# An antibody Fv against formiminoglutamase

The target is formiminoglutamase from Vibrionaceae, an enzyme of histidine breakdown, and the sequence used here may be just one domain of it.

Target sequence: MLYRDDDQLTYAQLPTRVEELTDFIAECDYLYLTIDLDVFPAAVAPGVSAPAARGVPLDIIEALLIPIVEASASDGEKKLLVFDIAEYNPRFDIDNQTARVAARLAWWVARRMR

Starting Fv: VH: EVQLQESGAELMKPGASVKISCKATGYILANYYTEWIKQRPGHSLEWIGEIHPGKGAIYYNEKVKGKVTFTADASSNTAYMQLSSLTSEDSAVYYCARGLIPMDYWGQGTTLTVSS VL: DIELTQSPATLSVTPGDSVSLSCRASQSIGYLVHWYQQKSHESPRLLIKYANQLASGIPSRFSGSGSGTDFTLSINSVETEDFGVYFCQQDAELPFTFGGGTKLDIK

Folding the sequences together gives this model.
């Protein structure tokens, strides 16, 4: 199991984290992706019940999604089979900010799936 | 080897319709987005839209509303773009490109000239 | 629509010079910018994907940097085959958009 906390997901570390993720993906036949909105700073995604104190910037999450959506299996098909978005709570959202972040991510990932 | 081959140059009259083809070799076209791009002389590139035959997904740029229709034929591994009601503003080079990943392979371009 | 503004419009250089081309987005697009080269009478060619990843078969003298709204394409020691027009393109949201281009000319 590979775990990285938000203080390990900085812009300076991003190339290393992308490489680590790519190596992990290479060991997998198929991928299931969950985007937990709690990962973002409250300023980015306030519409969650348990916001992160620091969080991970949207740019960094999007950069980590690239190797996930580009990964192909040996048969030439995409490895990413299923994805979901978790932890949205509209009662805490402000002007649909979190909903717009979620919708952007959903579209971006889904367009690049099988 | 991945290649996209577009149909040849077209000279058309205003009000006519034209169908530009984009034949893919080296990959299964139905498994990818095919992007269509317009370039008028001295202008930048303008994205027209895309089609993914396997997903049944089609998107047209709002700027080309009613002008353009995308189709594809899996048996010939070919995508098509039809332009209708041609005007002089449609005179341009039209490219197809493979786009599931950033547009990594482009056709050679089809020059369309619309003149009275 | 996300507007991409490229500068300068034209850049005149001598082979061997190093250059930087700018692309600015009207809103944050993270790393979701790609760079293309178009030589006279040719179709565009992918150079850089996702702001900083070199595309397959592209010489290492090309590099990309930036995130958010400000992006740079750099060419270290320009060669004669590098002259042409360079475009940035975003795929962060539909419709996809291109910058206006930077023409790299021989001085």

The site is mostly helical. One stretch presents the basic and aromatic residues R104, W107, W108, R111 and R112, then runs into a loop at M113 and R114. Another offers the acidic D59, E62 and E70 alongside the nonpolar A63 and I66, with L14 nearby.

Antibody residues carry HC or LC for the heavy or light chain, and residues without a prefix belong to the target. Numbering is sequential along each chain and follows no antibody scheme. All structures and binding outcomes here are computed, and none has been measured. Each mutant is made from the working design, the best so far, and compared with it.

## The R111 pocket and CDR-L2

After HC E50→Q / LC Y50→H, predicted binding is far worse than that of the starting Fv. At the start, R111 lies against HC Y33 and forms salt bridges with HC E35 and HC E50, while LC Y50 covers I66 and hydrogen-bonds to E70. Glutamine takes a charge out of the arginine pocket, and histidine offers less nonpolar surface than tyrosine. The mutant cannot be placed reliably on the target, so either loss could be responsible. The starting Fv remains the working design.

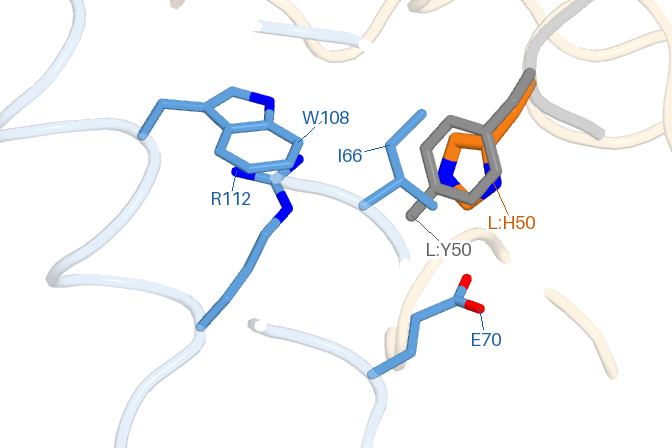
LC Y50→H beside I66, E70, W108 and R112, with the old side chain in gray, the new one in orange and target residues in blue. Only one of the repeated predictions is pictured each time, with dashes for its possible hydrogen bonds; the description keeps to bonds found in a majority of the models.

## CDR-L1 beside I66 and W108

The Fv is altered by LC L32→F, and its predicted grip tightens. Leucine reaches only W108, whereas phenylalanine also lies against E62 and I66, spanning both helical stretches. Nearby, LC S28 gains a backbone hydrogen bond to R104. The broader ring probably seats the loop better than leucine does. This mutant becomes the working design.

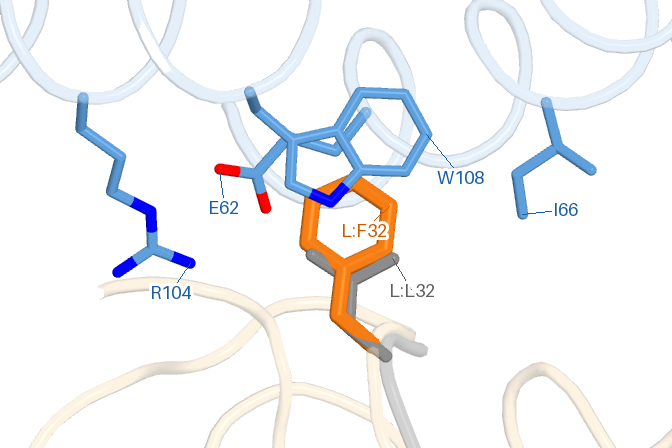
LC L32→F among E62, I66, R104 and W108.

For LC Y31→R / LC F32→P, the computed call is weaker binding. The arginine forms a salt bridge with D59 and touches A63 and I66, but gives up the tyrosine's contact with L14. Proline keeps only W108 and may also distort the loop. The bond from LC S28 to R104 disappears, while HC I101 gains contact with R112. The new ion pair apparently cannot repay the losses, and neither mutation is kept.

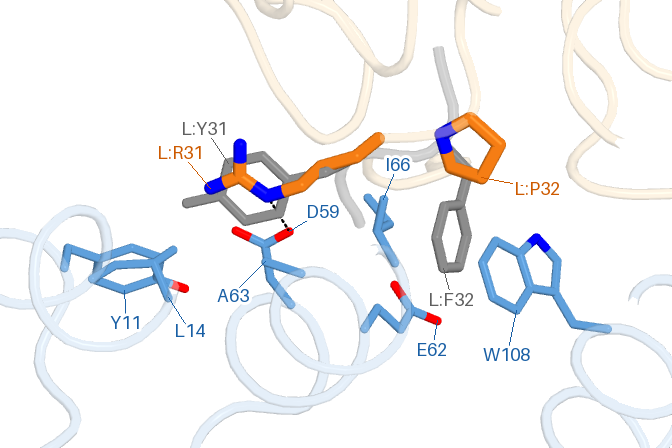
LC Y31→R / LC F32→P with nearby target residues, including L14, D59, A63, I66 and W108.

## The arginine pair and its flanks

Bearing HC G54→D / HC I101→D, the Fv is predicted to bind more strongly. HC I101 only grazes E70 and K78, but the aspartate forms salt bridges with R111 and R112, a natural match for this basic patch. The backbone hydrogen bond from HC G99 to R111 is lost along the way. HC position 54 makes no lasting contact before or after, so HC D101 is the likelier contributor, though this mutant does not separate them. Both are carried forward.

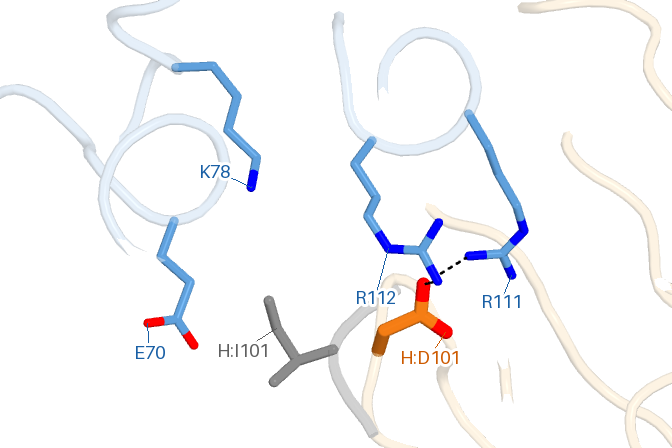
HC I101→D near E70, K78, R111 and R112.

With HC Y33→R / LC Y50→D, the modelled hold loosens sharply, and no dependable pose emerges. Each mutation replaces an aromatic ring with a charge matching that of its neighbour on the target. HC Y33 rests on R111, and LC Y50 in the working design lies against E70 as well as I66 and W108. Repulsion and lost packing are plausible at either position. The pair is discarded.

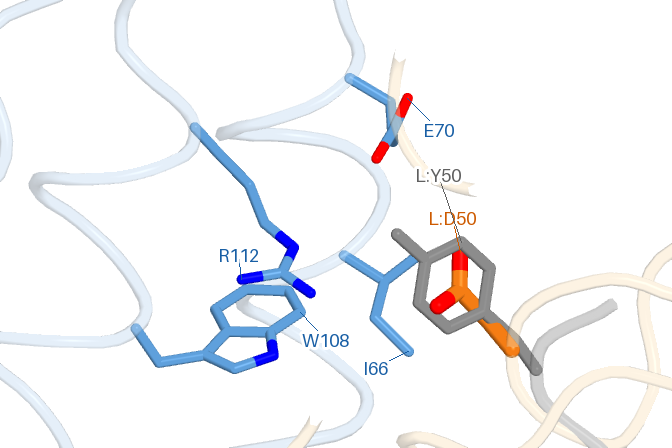
LC Y50→D beside I66, E70, W108 and R112.

Predicted binding after HC K55→T / LC G30→D is far worse than that of the working design. HC K55 hydrogen-bonds to the backbone of A110, R111 and M113, where the helix ends and exposed carbonyls suit a positive charge. The shorter threonine merely touches R114. On the other flank, aspartate replaces a glycine that scarcely meets the target, gaining a salt bridge to R104 but pressing against the acidic D59 and E62. Either change could hurt, and both are dropped.

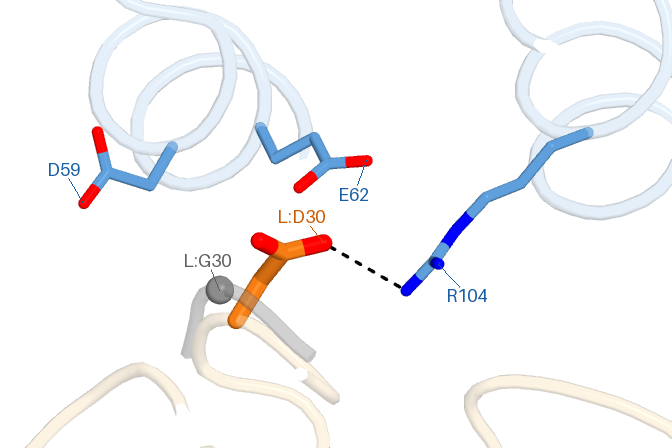
LC G30→D next to D59, E62 and R104.

## The CDR3 loops at W107, R111 and R112

The Fv is altered by HC L100→D / LC D91→S, which tightens its predicted grip. The serine keeps the backbone hydrogen bonds to W108 and R112 but surrenders a salt bridge to R112, and HC position 100 stays at the margin near K78 and R111. HC G99 regains its bond to R111, while HC D101 now pairs with R112 alone. The contacts do not readily explain the gain, although the negative charge may be better distributed around the basic patch. Both mutations join the working design.

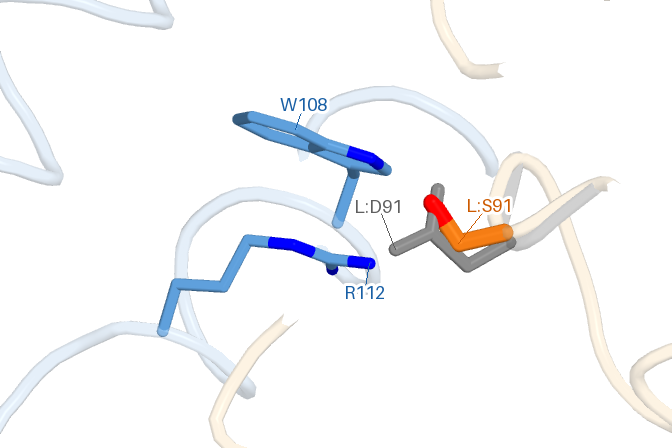
LC D91→S beside W108 and R112.

For LC F96→Y, the computed call is no real difference. Both rings lie against W107, and the tyrosine exchanges packing against R111 for hydrogen bonds to R111 and R112. Those bonds may only just repay the cost of stripping water from the hydroxyl. The phenylalanine stays.

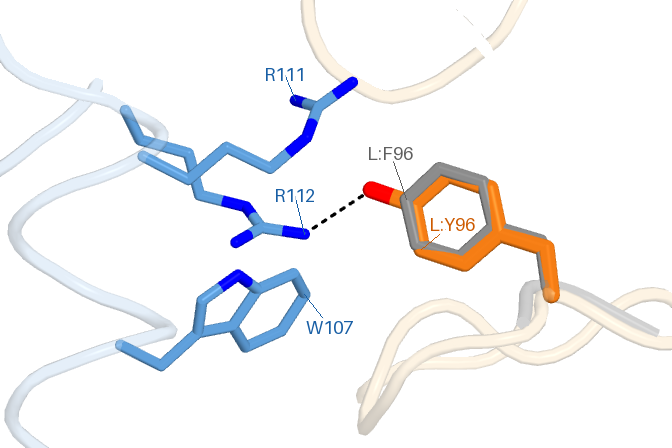
LC F96→Y with W107, R111 and R112.

## Along the R104 to M113 stretch

Bearing HC K55→R / HC D100→G, the Fv is expected to bind much less strongly. Locally the arginine looks reasonable, keeping the hydrogen bonds to the backbone of R111 and M113 and adding A110. The glycine only brushes R112. Elsewhere, however, HC G99 loses its bond to R111, LC S28 its bond to R104, and LC F96 its contact with W107. A bulkier cation or a more flexible, less acidic CDR-H3 might shift the whole Fv. Neither mutation is retained.

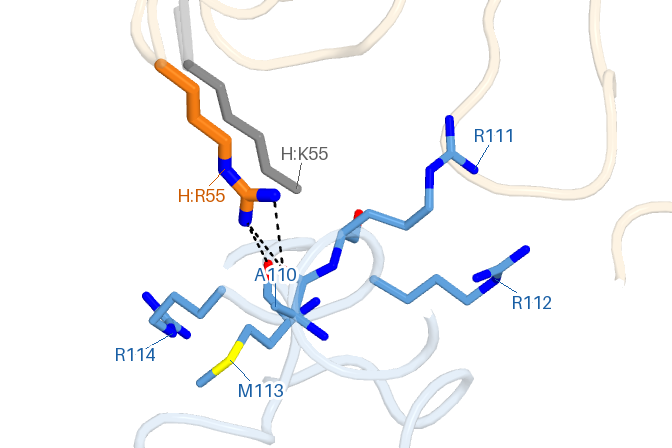
HC K55→R beside the target segment from A110 to R114.

With LC G30→L, the predicted hold loosens greatly. Leucine puts nonpolar bulk against D59 and E62, where glycine leaves room. LC S28 lets go of R104, LC Y31 of D59 and LC S91 of W108, and new hydrogen bonds from LC Q53 to E70 and LC S91 to R112 do not compensate. Together with the earlier aspartate mutant, this suggests there is little space for a side chain here. The glycine stays.

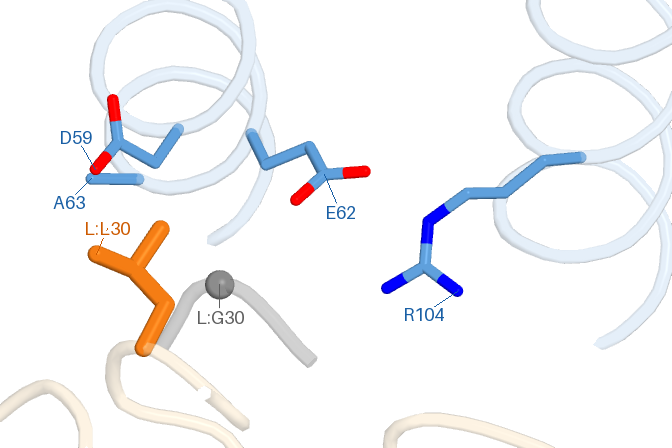
LC G30→L next to D59, E62, A63 and R104.

Computed binding after HC Y33→F / LC L94→V is on par with that of the working design. Phenylalanine rests on R111 as tyrosine does, and valine still reaches W107. Barring effects that cancel, neither the hydroxyl nor the longer aliphatic chain seems necessary. The working design is unchanged.

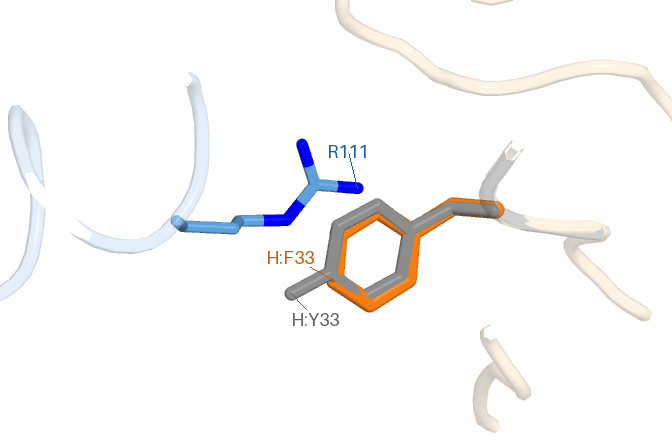
HC Y33→F against R111.

## Around W108 and E70

The Fv is altered by LC F32→N, and its predicted grip stays about as it was. Asparagine loses the ring's contacts with E62 and I66, but still touches W108 and now hydrogen-bonds to it. Further hydrogen bonds appear from LC Y50 and LC S91 to R112, and from LC Q53 to E70. Meanwhile LC S28 loses R104, LC Y31 loses D59 and LC Y50 loses W108. A polar network can apparently stand in for aromatic packing, so size alone does not explain this position. The phenylalanine is retained.

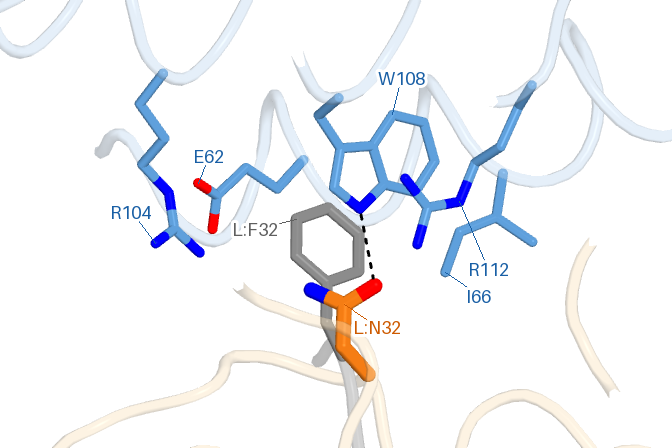
LC F32→N among E62, I66, R104, W108 and R112.

For LC Y50→I, the computed call is far weaker binding. Tyrosine spans I66, E70 and W108, whereas isoleucine reaches only I66. The salt bridge from LC K49 to E70 and the contact of LC Y31 with L14 also go, although LC S91 gains a hydrogen bond to R112. Hydrophobicity alone seems insufficient without the reach of the large, flat ring, a reading that also fits the histidine and aspartate double mutants. The tyrosine stays.

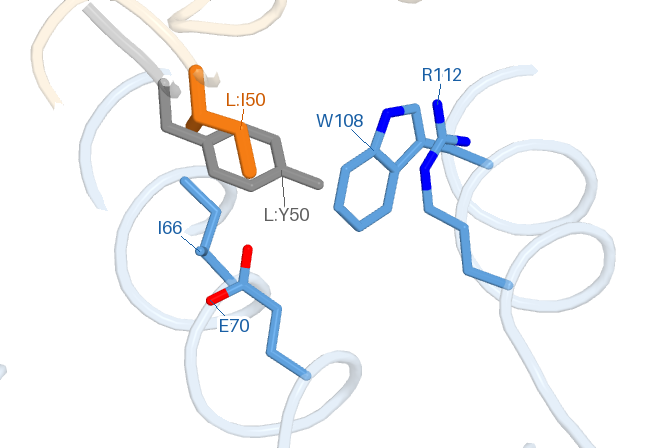
LC Y50→I beside I66, E70, W108 and R112.

Bearing HC D101→H, the Fv is predicted to bind less strongly. Histidine touches R112 and E70, but the salt bridge to R112 is gone, as is that between LC K49 and E70. New hydrogen bonds from the HC D100 backbone to R111 and from LC Y50 to E70 do not make up the difference. This single mutation supports the idea that the position benefits from negative charge, which the original isoleucine also lacks. The aspartate is kept.

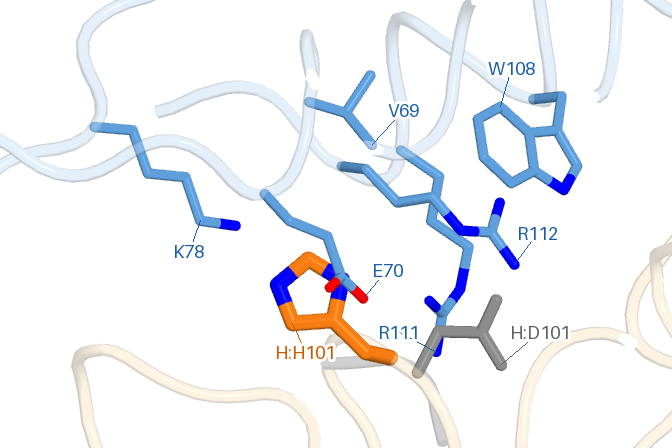
HC D101→H with nearby target residues, including E70, K78, R111 and R112.

## The CDR-L1 edge at D59

With LC S28→A, the modelled hold is essentially unchanged. Alanine loses the serine's hydrogen bond to D59 but preserves the backbone bond to R104, which needs no hydroxyl. The bond to D59 is probably worth little because water can replace it. The serine stays.

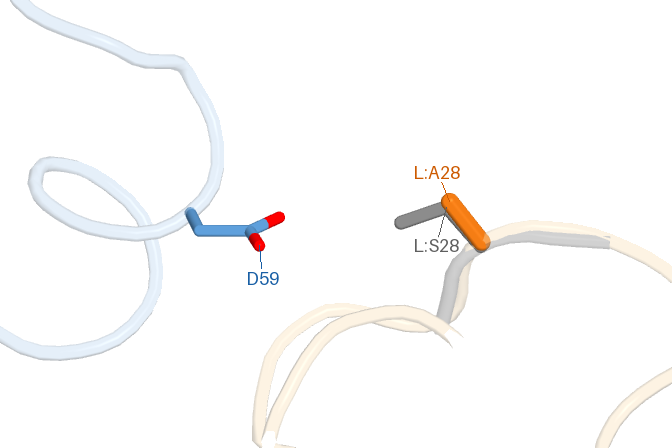
LC S28→A beside D59.

## The whole interface

The best design carries HC G54→D / HC L100→D / HC I101→D / LC L32→F / LC D91→S. It is predicted to bind far better than the starting Fv, and its interface is modelled with confidence.

Final Fv: VH: EVQLQESGAELMKPGASVKISCKATGYILANYYTEWIKQRPGHSLEWIGEIHPDKGAIYYNEKVKGKVTFTADASSNTAYMQLSSLTSEDSAVYYCARGDDPMDYWGQGTTLTVSS VL: DIELTQSPATLSVTPGDSVSLSCRASQSIGYFVHWYQQKSHESPRLLIKYANQLASGIPSRFSGSGSGTDFTLSINSVETEDFGVYFCQQSAELPFTFGGGTKLDIK

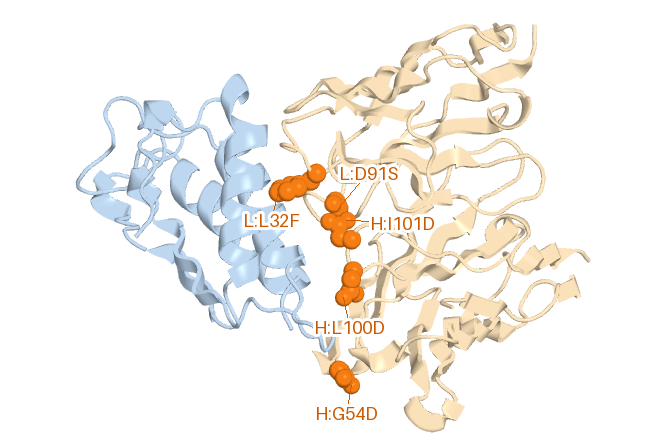
The final complex, with the target in pale blue, the Fv in pale orange and the side chains that differ from the start as orange spheres.

The predictions favor acidic heavy-chain residues around the arginine pair, with HC E35 and HC E50 at R111 and HC D101 at R112. More salt bridges are not automatically better, since the best design gives one up at LC position 91. An aromatic ring, tyrosine or phenylalanine, suits HC position 33 over R111 and LC position 96 over W107, with leucine or valine serving at LC position 94.

Across the neighbouring helix, they favor tyrosine at LC position 50, with LC K49 paired to E70 and LC Y31 covering L14 and A63. LC position 32 does well with either phenylalanine's broad packing or asparagine's hydrogen bond to W108. On the flanks, they favor glycine at LC position 30 and lysine at HC position 55, although the evidence for that lysine, as for HC E50, HC Y33 and LC Y31, comes only from double mutants.

The changes they argue against are adding bulk at LC position 30, shrinking LC Y50, removing the charge of HC D101 and, less certainly, setting a like charge against R111, E62 or E70.